Side-chain choices for a minibinder against a But2 domain protein

How does a helix settle onto a surface where oily and charged groups lie side by side? Our target, the Ubiquitin 3 binding protein But2 C-terminal domain-containing protein, offers strands bearing leucine, phenylalanine and tyrosine, bordered by acids and bases. A binder must cover the nonpolar patch while leaving those charges either water or a partner.

Target sequence: MMTRLLITVIYLAASALAQVPPGWTNVFSPSNLYIYDVSNGAISDLSPTALVFKSPTNGGRDKTTLLTFKYPAGTNGKQCQLFFNFDQAADATSRWDGSGRLDIFSSNSVAPGKTSGWPPGNQRNNHLGRWKKSATPWADWEATYGGLSVPQPCKPPGTVQGFEIVGVYDNTYVTYTNALSGVRIAYR

Starting minibinder, 64 residues: MTEEEKQLKLIEAQLAEFIEDLAEFKGKSVDDYLEEELSKTPKGSPRYAIFERLQERWERKKKQ

In silico complex, binder last:
């Protein structure tokens, strides 16, 4: 009994270690996810899952996911870059269907929490780049347009920063549990 | 209600909102889509229960 419990605890702790993209030493996850309705500007309650849906037949009722990151103390003086982790083996309920692409934008401000519509909406700012599904859990950068799509100095610890993931080619369905997959900021 | 239960109800409500559009995106009926998702989801998981409830909601909607 005790030996099995000890082994289980060690195994779970080891399996809970964050995946790290090649060439990087650490990652951190968003502190908050919110589902955004493109058609009316509504922001969901705090969500444990991401949801991105873009279709030519949904009457413009696209969904995007708004992400809030808070820089931890460990990023001080480090380089940072955004990555997308998609690990269906770790989360059998995750999906990345359609285009096999996912766009990431910066936000002018972080989502404030649940709203029924505008204001403030998603506050979409710069298109940072595009990920393409790969043979590993770490998506490939198909395009990089600046910001955290390329390595750059991390923001100061405690900085709060927002992003949005968006469907591509009117042909995208993405869902995942943030604890198991998703957008990460890697640092080294 | 626990925080986990609240979060699961949020996920269920979000999926229920656009289930018809999602099924159409997948090229399936809602019934076929939900059966496919159930087959891919670990039985006994919280997500499996969500898909079962979505299936029940859809059955009720079809009878109206």
């Amino acid at each position: 009994m005790m030996t099995r419990l000890l082994i289980t605890v060690i195994y779970l702790a080891a399996s809970a270690l964050a995946q790290v993209p090649p060439g990087w030493t650490n990652v951190f996850s968003p502190s908050n996810l919110y589902i955004y309705d493109v058609s009316n500007g509504a922001i969901s309650d705090l969500s444990p899952t991401a949801l991105v849906f873009k279709s030519p037949t949904n009457g413009g009722r696209d969904k995007t996911t708004l992400l809030t990151f808070k820089y931890p103390a460990g990023t001080n003086g480090k380089q940072c870059q955004l990555f997308f982790n998609f690990d269906q083996a770790a989360d059998a309920t995750s999906r990345w269907d359609g285009s096999g692409r996912l766009d990431i934008f910066s936000s002018n401000s972080v989502a404030p929490g649940k709203t029924s519509g505008w204001p403030p909406g998603n506050q979409r700012n710069n298109h940072l780049g595009r990920w393409k599904k790969s043979a590993t859990p770490w998506a490939d950068w198909e395009a990089t347009y600046g910001g955290l799509s390329v390595p750059q100095p991390c923001k100061p610890p405690g900085t709060v920063q927002g992003f949005e993931i968006v469907g591509v080619y009117d042909n995208t369905y993405v869902t995942y549990t943030n604890a198991l997959s998703g957008v990460r900021i890697a640092y080294r | 209600m626990t925080e986990e239960e609240k979060q699961l109800k949020l996920i269920e409500a979000q999926l229920a909102e656009f289930i018809e559009d999602l099924a159409e995106f997948k090229g399936k009926s809602v019934d076929d889509y939900l059966e496919e998702e159930l087959s891919k989801t670990p039985k006994g998981s919280p997500r499996y229960a969500i898909f079962e409830r979505l299936q029940e909601r859809w059955e009720r909607k079809k009878k109206q």

All structures and outcomes here are computed, not measured.

The binder's first helix lays F18, L22 and F25 around target F53, while binder E17, D21 and K26 form salt bridges with target K63, R61 and D97, respectively. Each trial alters the best binder so far, called the template.

1. Problem: Should we worry that F25->Q/R47->T might wreck binding? Solution: Yes, binding is predicted to worsen greatly, and no reliable placement remains. In the template, binder F25 lies against target F53, D97, N171, T172 and Y173, and binder R47 touches target T93. Glutamine probably cannot replace that broad ring, though either change may be responsible.

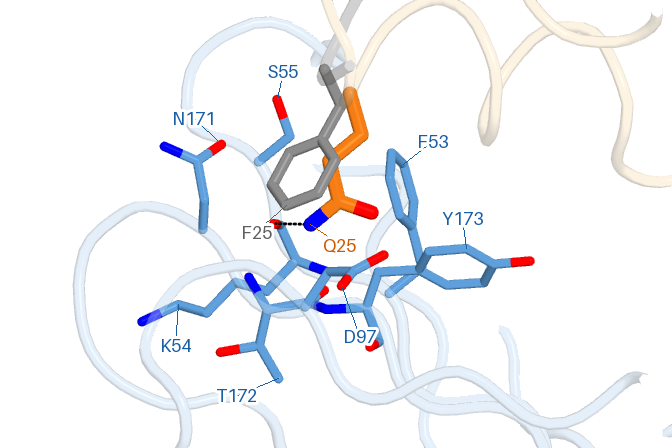
F25->Q near target F53, N171 and Y173, with the old side chain gray, the new one orange and target residues blue. Here and below, any dashes link polar atoms that lie close in one sampled model; the discussion ignores those that don't recur across predictions.

2. Problem: Say we build in L15->K/E17->M. Gain, loss or no real change? Solution: A large predicted loss, with no trustworthy pose. Binder L15 only grazes target Y173, while binder E17 pairs with target K63 near target D37. Methionine gives up that salt bridge and lysine brings charge toward an aromatic patch, both plausible costs.

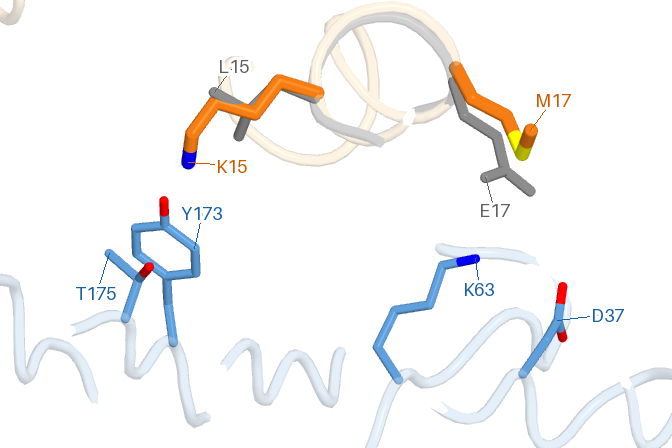
E17->M/L15->K laid onto the template's pose, near target D37, K63 and Y173.

3. Problem: Is I11->S/R47->L an upgrade over the template? Solution: No, it is a steep predicted downgrade. Binder I11 rests on target P48 and T49, where a small, polar serine would cover less. The arginine beside target T93 goes too, and with the binder's position now uncertain, we cannot separate the effects.

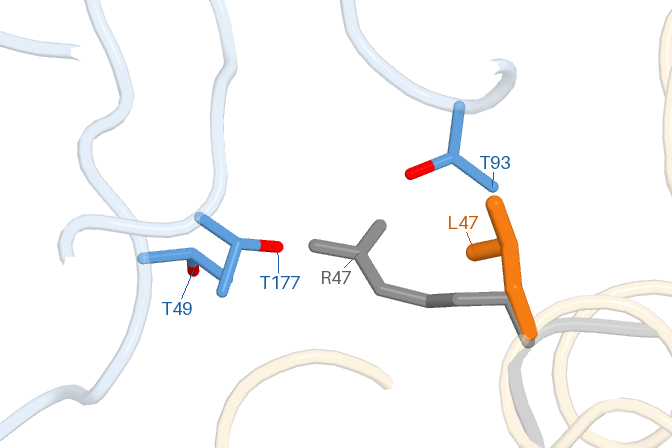
R47->L laid onto the template's pose, near target T49, T93 and T177.

4. Problem: Is L10->I/I11->R/D21->N an upgrade? Solution: No, predicted binding falls sharply, and no convincing complex forms. Binder L10 meets target D45 and S47, and binder D21 pairs with target R61. Neutral asparagine cannot keep that salt bridge, and a long arginine may fit poorly against target P48 and T49.

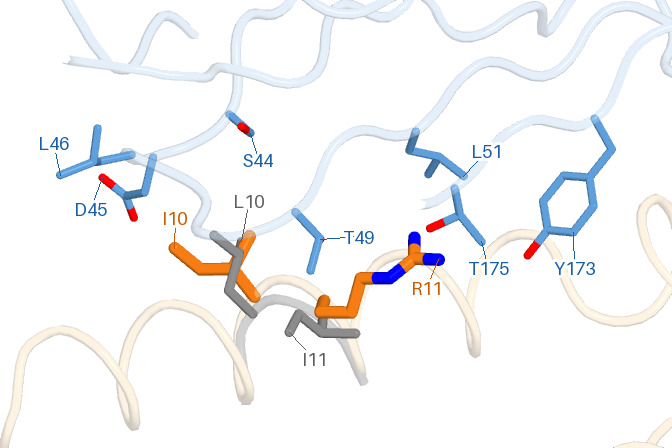
I11->R/L10->I laid onto the template's pose, near target S44, D45 and T49.

5. Problem: Briefly, L15->F/F18->Y and binding? Solution: The pair is predicted to impair it severely, leaving the pose unsettled. Binder F18 sits on target L51 and F53, where an added hydroxyl might lack room or a partner. The new ring at binder position 15, near target Y173, could also contribute.

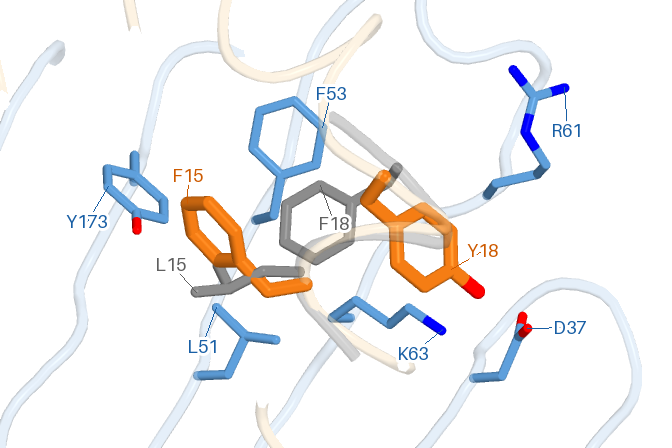
F18->Y/L15->F laid onto the template's pose, near target L51, F53 and Y173.

6. Problem: Is there reason to fear for binding with L22->Q/K40->R? Solution: Yes, it is predicted to be far worse, without a dependable pose. Binder L22 nestles against target F53 and Y173, and burying an amide there is probably costly. The change at binder position 40 keeps a positive charge near target R95, so it looks the milder of the two.

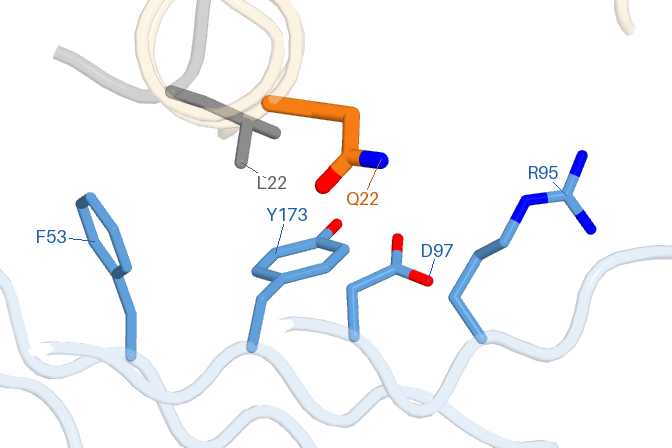
L22->Q near target F53, R95, D97 and Y173.

7. Problem: Suppose we introduce E17->K/R47->Y. Gain, loss or neither? Solution: A heavy predicted loss, with no clear docking position. Lysine at binder position 17 might attract target D37, but it turns the salt bridge with target K63 into a meeting of like charges. Tyrosine also puts a rigid ring where arginine meets target T93.

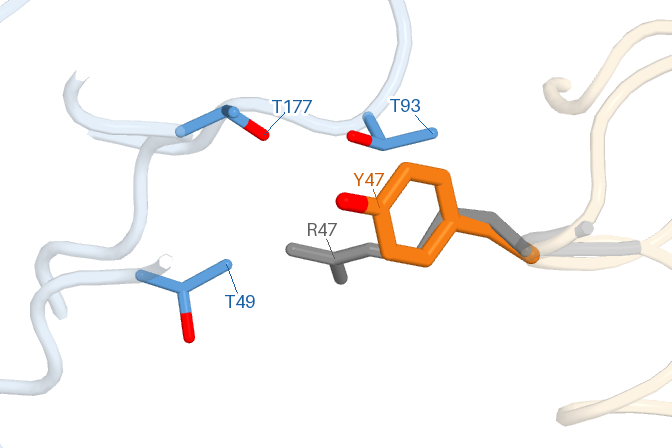
R47->Y laid onto the template's pose, near target T49, T93 and T177.

8. Problem: Does Q7->H/F18->W improve on the template? Solution: No, it is a major predicted downgrade, and the binder cannot be placed reliably. Binder Q7 touches target P48, and binder F18 covers target L51 and F53. Tryptophan may be too bulky for the latter spot, although histidine's share is unknown.

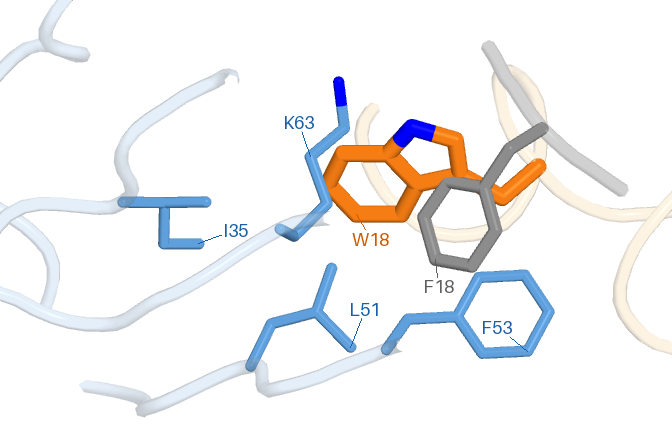
F18->W near target I35, L51, F53 and K63.

9. Problem: Is L15->Y/K40->R an upgrade? Solution: Yes, a large predicted upgrade, and it becomes the template. Where leucine hardly reaches target Y173, binder Y15 both presses against it and hydrogen bonds to it. Binder R40 now leans on target R95 despite their like charges. Elsewhere, binder R47 gains a hydrogen bond to target Y173 and approaches R95, while binder I11 slips from target P48 and T49. Better engagement of target Y173 is a plausible explanation, but neither change is tested alone.

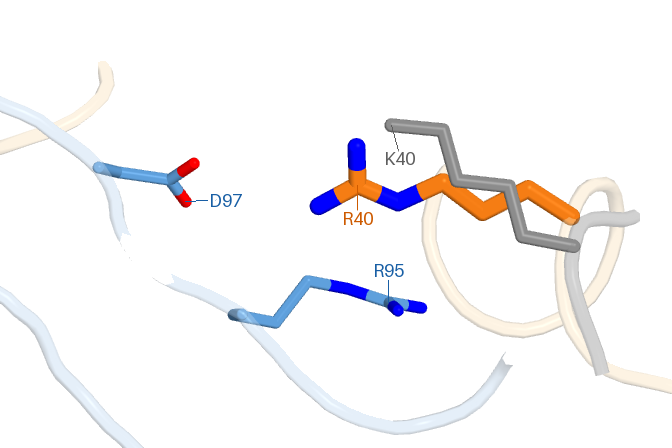
K40->R near target R95 and D97.

10. Problem: What does F18->K/S45->D do to binding? Solution: It badly impairs predicted binding, leaving no credible pose. Lysine puts a charge over target L51 and F53, close to target R61 and K63, so burial and repulsion may both hurt. Binder S45, in a loop, only brushes target T93, which tells us little about aspartate there.

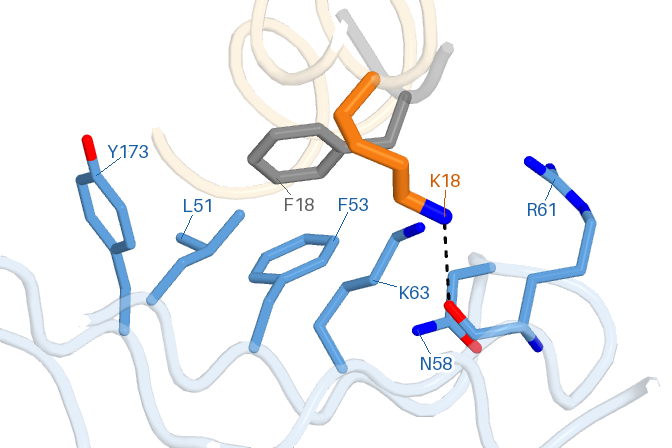
F18->K near target L51, F53, R61 and K63.

11. Problem: Should F18->Q/L22->M worry us? Solution: Yes, binding is predicted to drop steeply, and the placement becomes doubtful. Both original side chains cover target F53. Methionine stays nonpolar, so glutamine is the likelier culprit, though methionine may not reproduce leucine's fit beside target Y173.

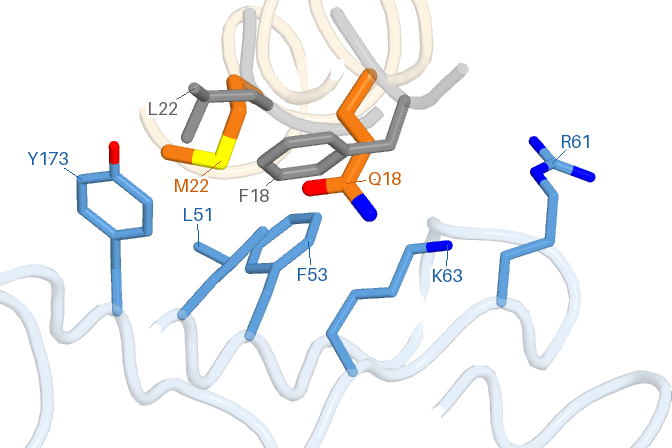
F18->Q/L22->M near target L51, F53 and Y173.

12. Problem: Say we make K26->G/R47->A. Gain, loss or no real change? Solution: A large predicted loss, with no secure pose. Glycine removes the salt bridge to target D97 and may loosen the binder's helix. Alanine offers less surface to target T93 and cannot make arginine's hydrogen bond to target Y173.

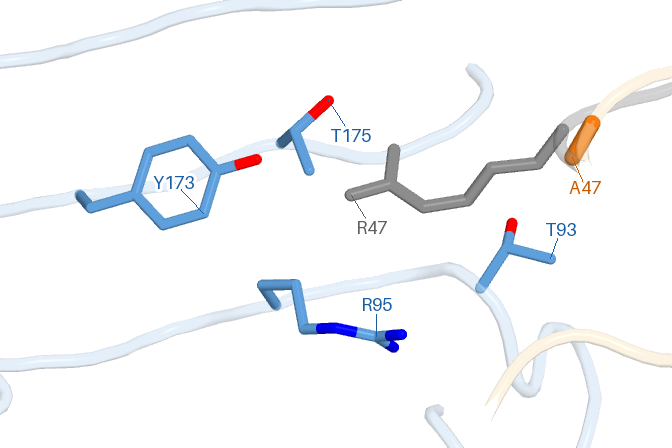
R47->A laid onto the template's pose, near target T93, R95 and Y173.

13. Problem: Is D21->E/F25->N/R47->K an upgrade over the template? Solution: No, it is predicted to be far worse, its position unresolved. Asparagine gives up the ring that spans target F53, N171, T172 and Y173. The other changes preserve charge but alter reach and geometry, possibly disturbing the bonds to target R61 and Y173.

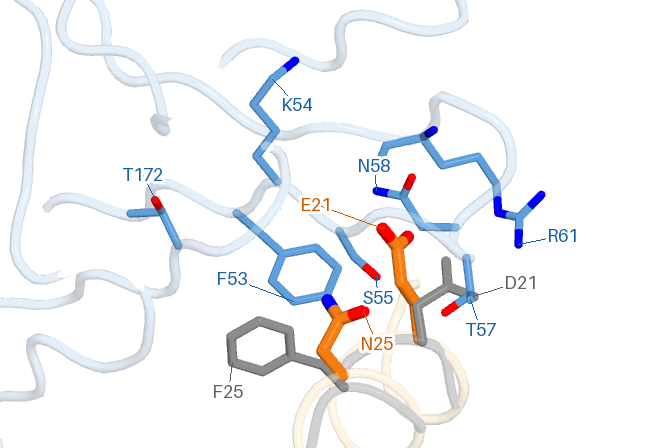
F25->N/D21->E laid onto the template's pose, near target F53, N58, R61 and T172.

14. Problem: Is I11->V/F18->L an upgrade? Solution: Yes, a predicted upgrade, and both changes enter the template. Binder V11 contacts target P48, which isoleucine only skims at this stage. Binder L18 keeps target F53 and trades L51 for K63. Binder L10 also gains target S44, and binder F25 regains target D97. Perhaps smaller nonpolar side chains let the helix seat better.

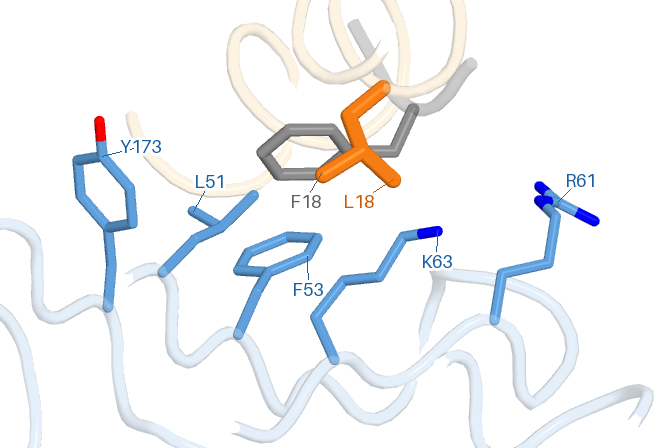
F18->L near target L51, F53 and K63.

15. Problem: Briefly, R40->W/R47->Q and binding? Solution: The pair is predicted to impair it. Binder W40 still lies against target R95, now without like charges meeting. Binder Q47 still touches target T93, and binder L10 adds target S47. These contacts do not explain the decline.

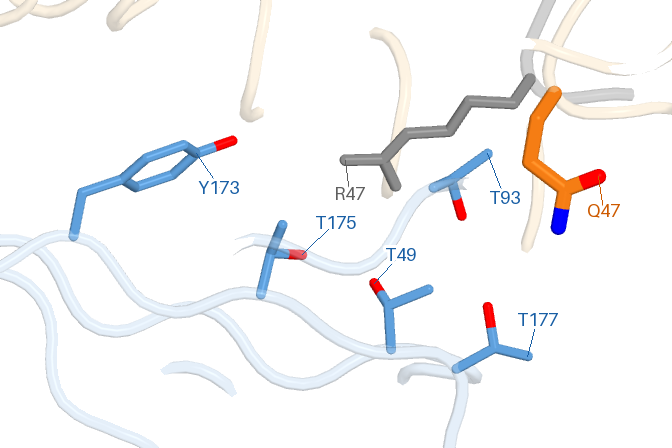
R47->Q near target T93, Y173 and T175.

16. Problem: Should we be concerned about L10->N/V11->A/K26->E? Solution: Yes, predicted binding is far worse. Binder N10 hydrogen bonds to the backbone of target D45 and L46, but binder A11 loses target P48. Binder E26 pairs with target R95 and touches Y173, yet faces the like charge of D97. Binder Y15 shifts its hydrogen bond from target Y173 to T175, and binder P42 leaves target A92. The new contacts apparently fail to repay what is lost.

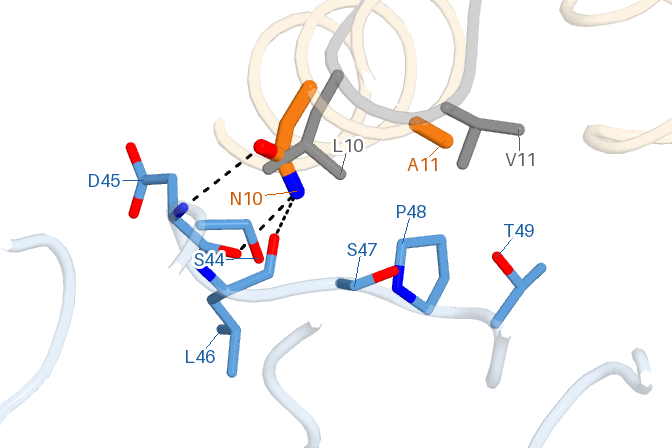
L10->N/V11->A near target D45, L46, P48 and T49.

17. Problem: Suppose we try V11->I/L18->I/R40->Q. Gain, loss or neither? Solution: A predicted gain, and all three join the template. Binder I11 reaches target T49 as well as P48, and binder I18 adds target L51 to F53 and K63. Neutral binder Q40 scarcely meets target R95, removing a like-charge pairing, and binder E24 picks up target T57. Fuller packing and less repulsion may both help.

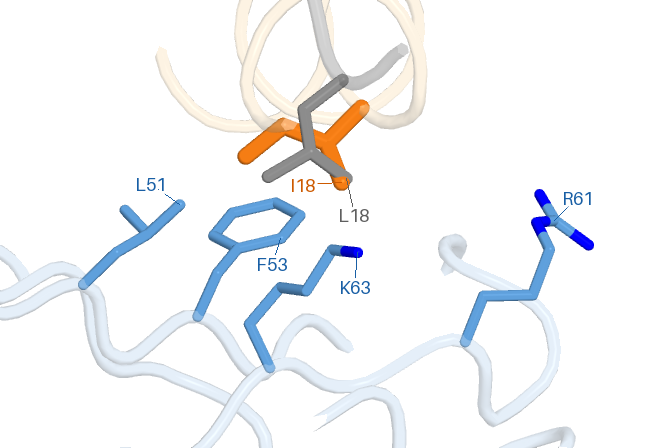
L18->I near target L51, F53 and K63.

18. Problem: Does Q14->Y/L22->E/R47->Q improve on the template? Solution: No, it is a large predicted downgrade, and the binder adopts a different pose. Binder Q14 touches target I35 and hydrogen bonds to K63, whereas Y14 lands on target F53, N171 and Y173. Binder E22 leaves the aromatic patch to lie beside the like-charged target D97. Binder Q47 bonds to the backbone of target T93 instead of to Y173. A charge at the nonpolar center may help drive the shift.

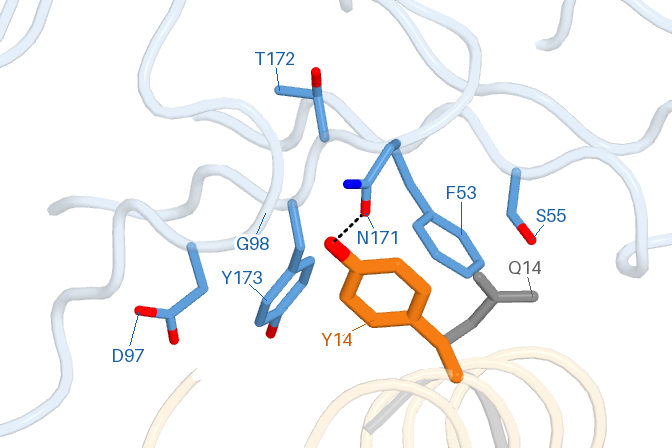
Q14->Y with the old binder laid onto the variant's pose, near target F53, N171 and Y173.

The best design comes from trial 17 and is predicted to bind far better than the start. Its net changes are L15->Y/F18->I/K40->Q, since position 11 returns to isoleucine.

Final sequence: MTEEEKQLKLIEAQYAEIIEDLAEFKGKSVDDYLEEELSQTPKGSPRYAIFERLQERWERKKKQ

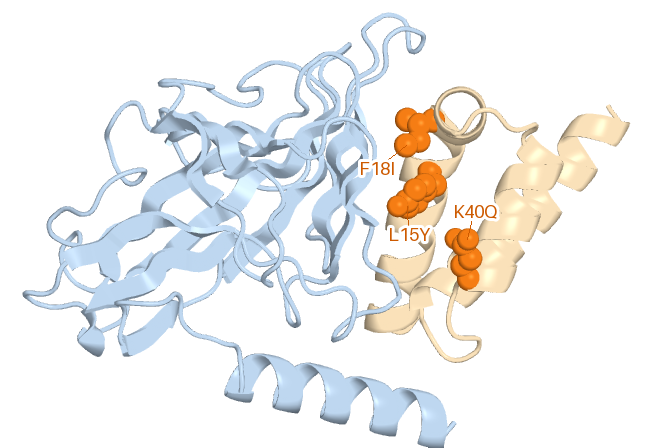
The final complex, target pale blue and binder pale orange, with side chains that differ from the start as orange spheres.

What, then, does this target want? The predictions favor a nonpolar helix face over target L51, F53 and Y173. On the binder, that means a compact branched side chain at 18, leucine at 22, phenylalanine at 25, and a tyrosine at 15 that can both pack and hydrogen bond. Isoleucine or valine at 11 extends this face to target P48.

Around the edge, they favor keeping binder E17, D21 and K26 paired with target K63, R61 and D97, along with hydrogen bonds from binder Q14 to target K63 and from binder R47 to target Y173. Binder position 40 can be neutral.

They disfavor designs that make binder positions 18, 22 or 25 polar, enlarge the ring at 18, break the edge salt bridges or replace R47. Since every trial combines changes, each of these single-position preferences remains an inference.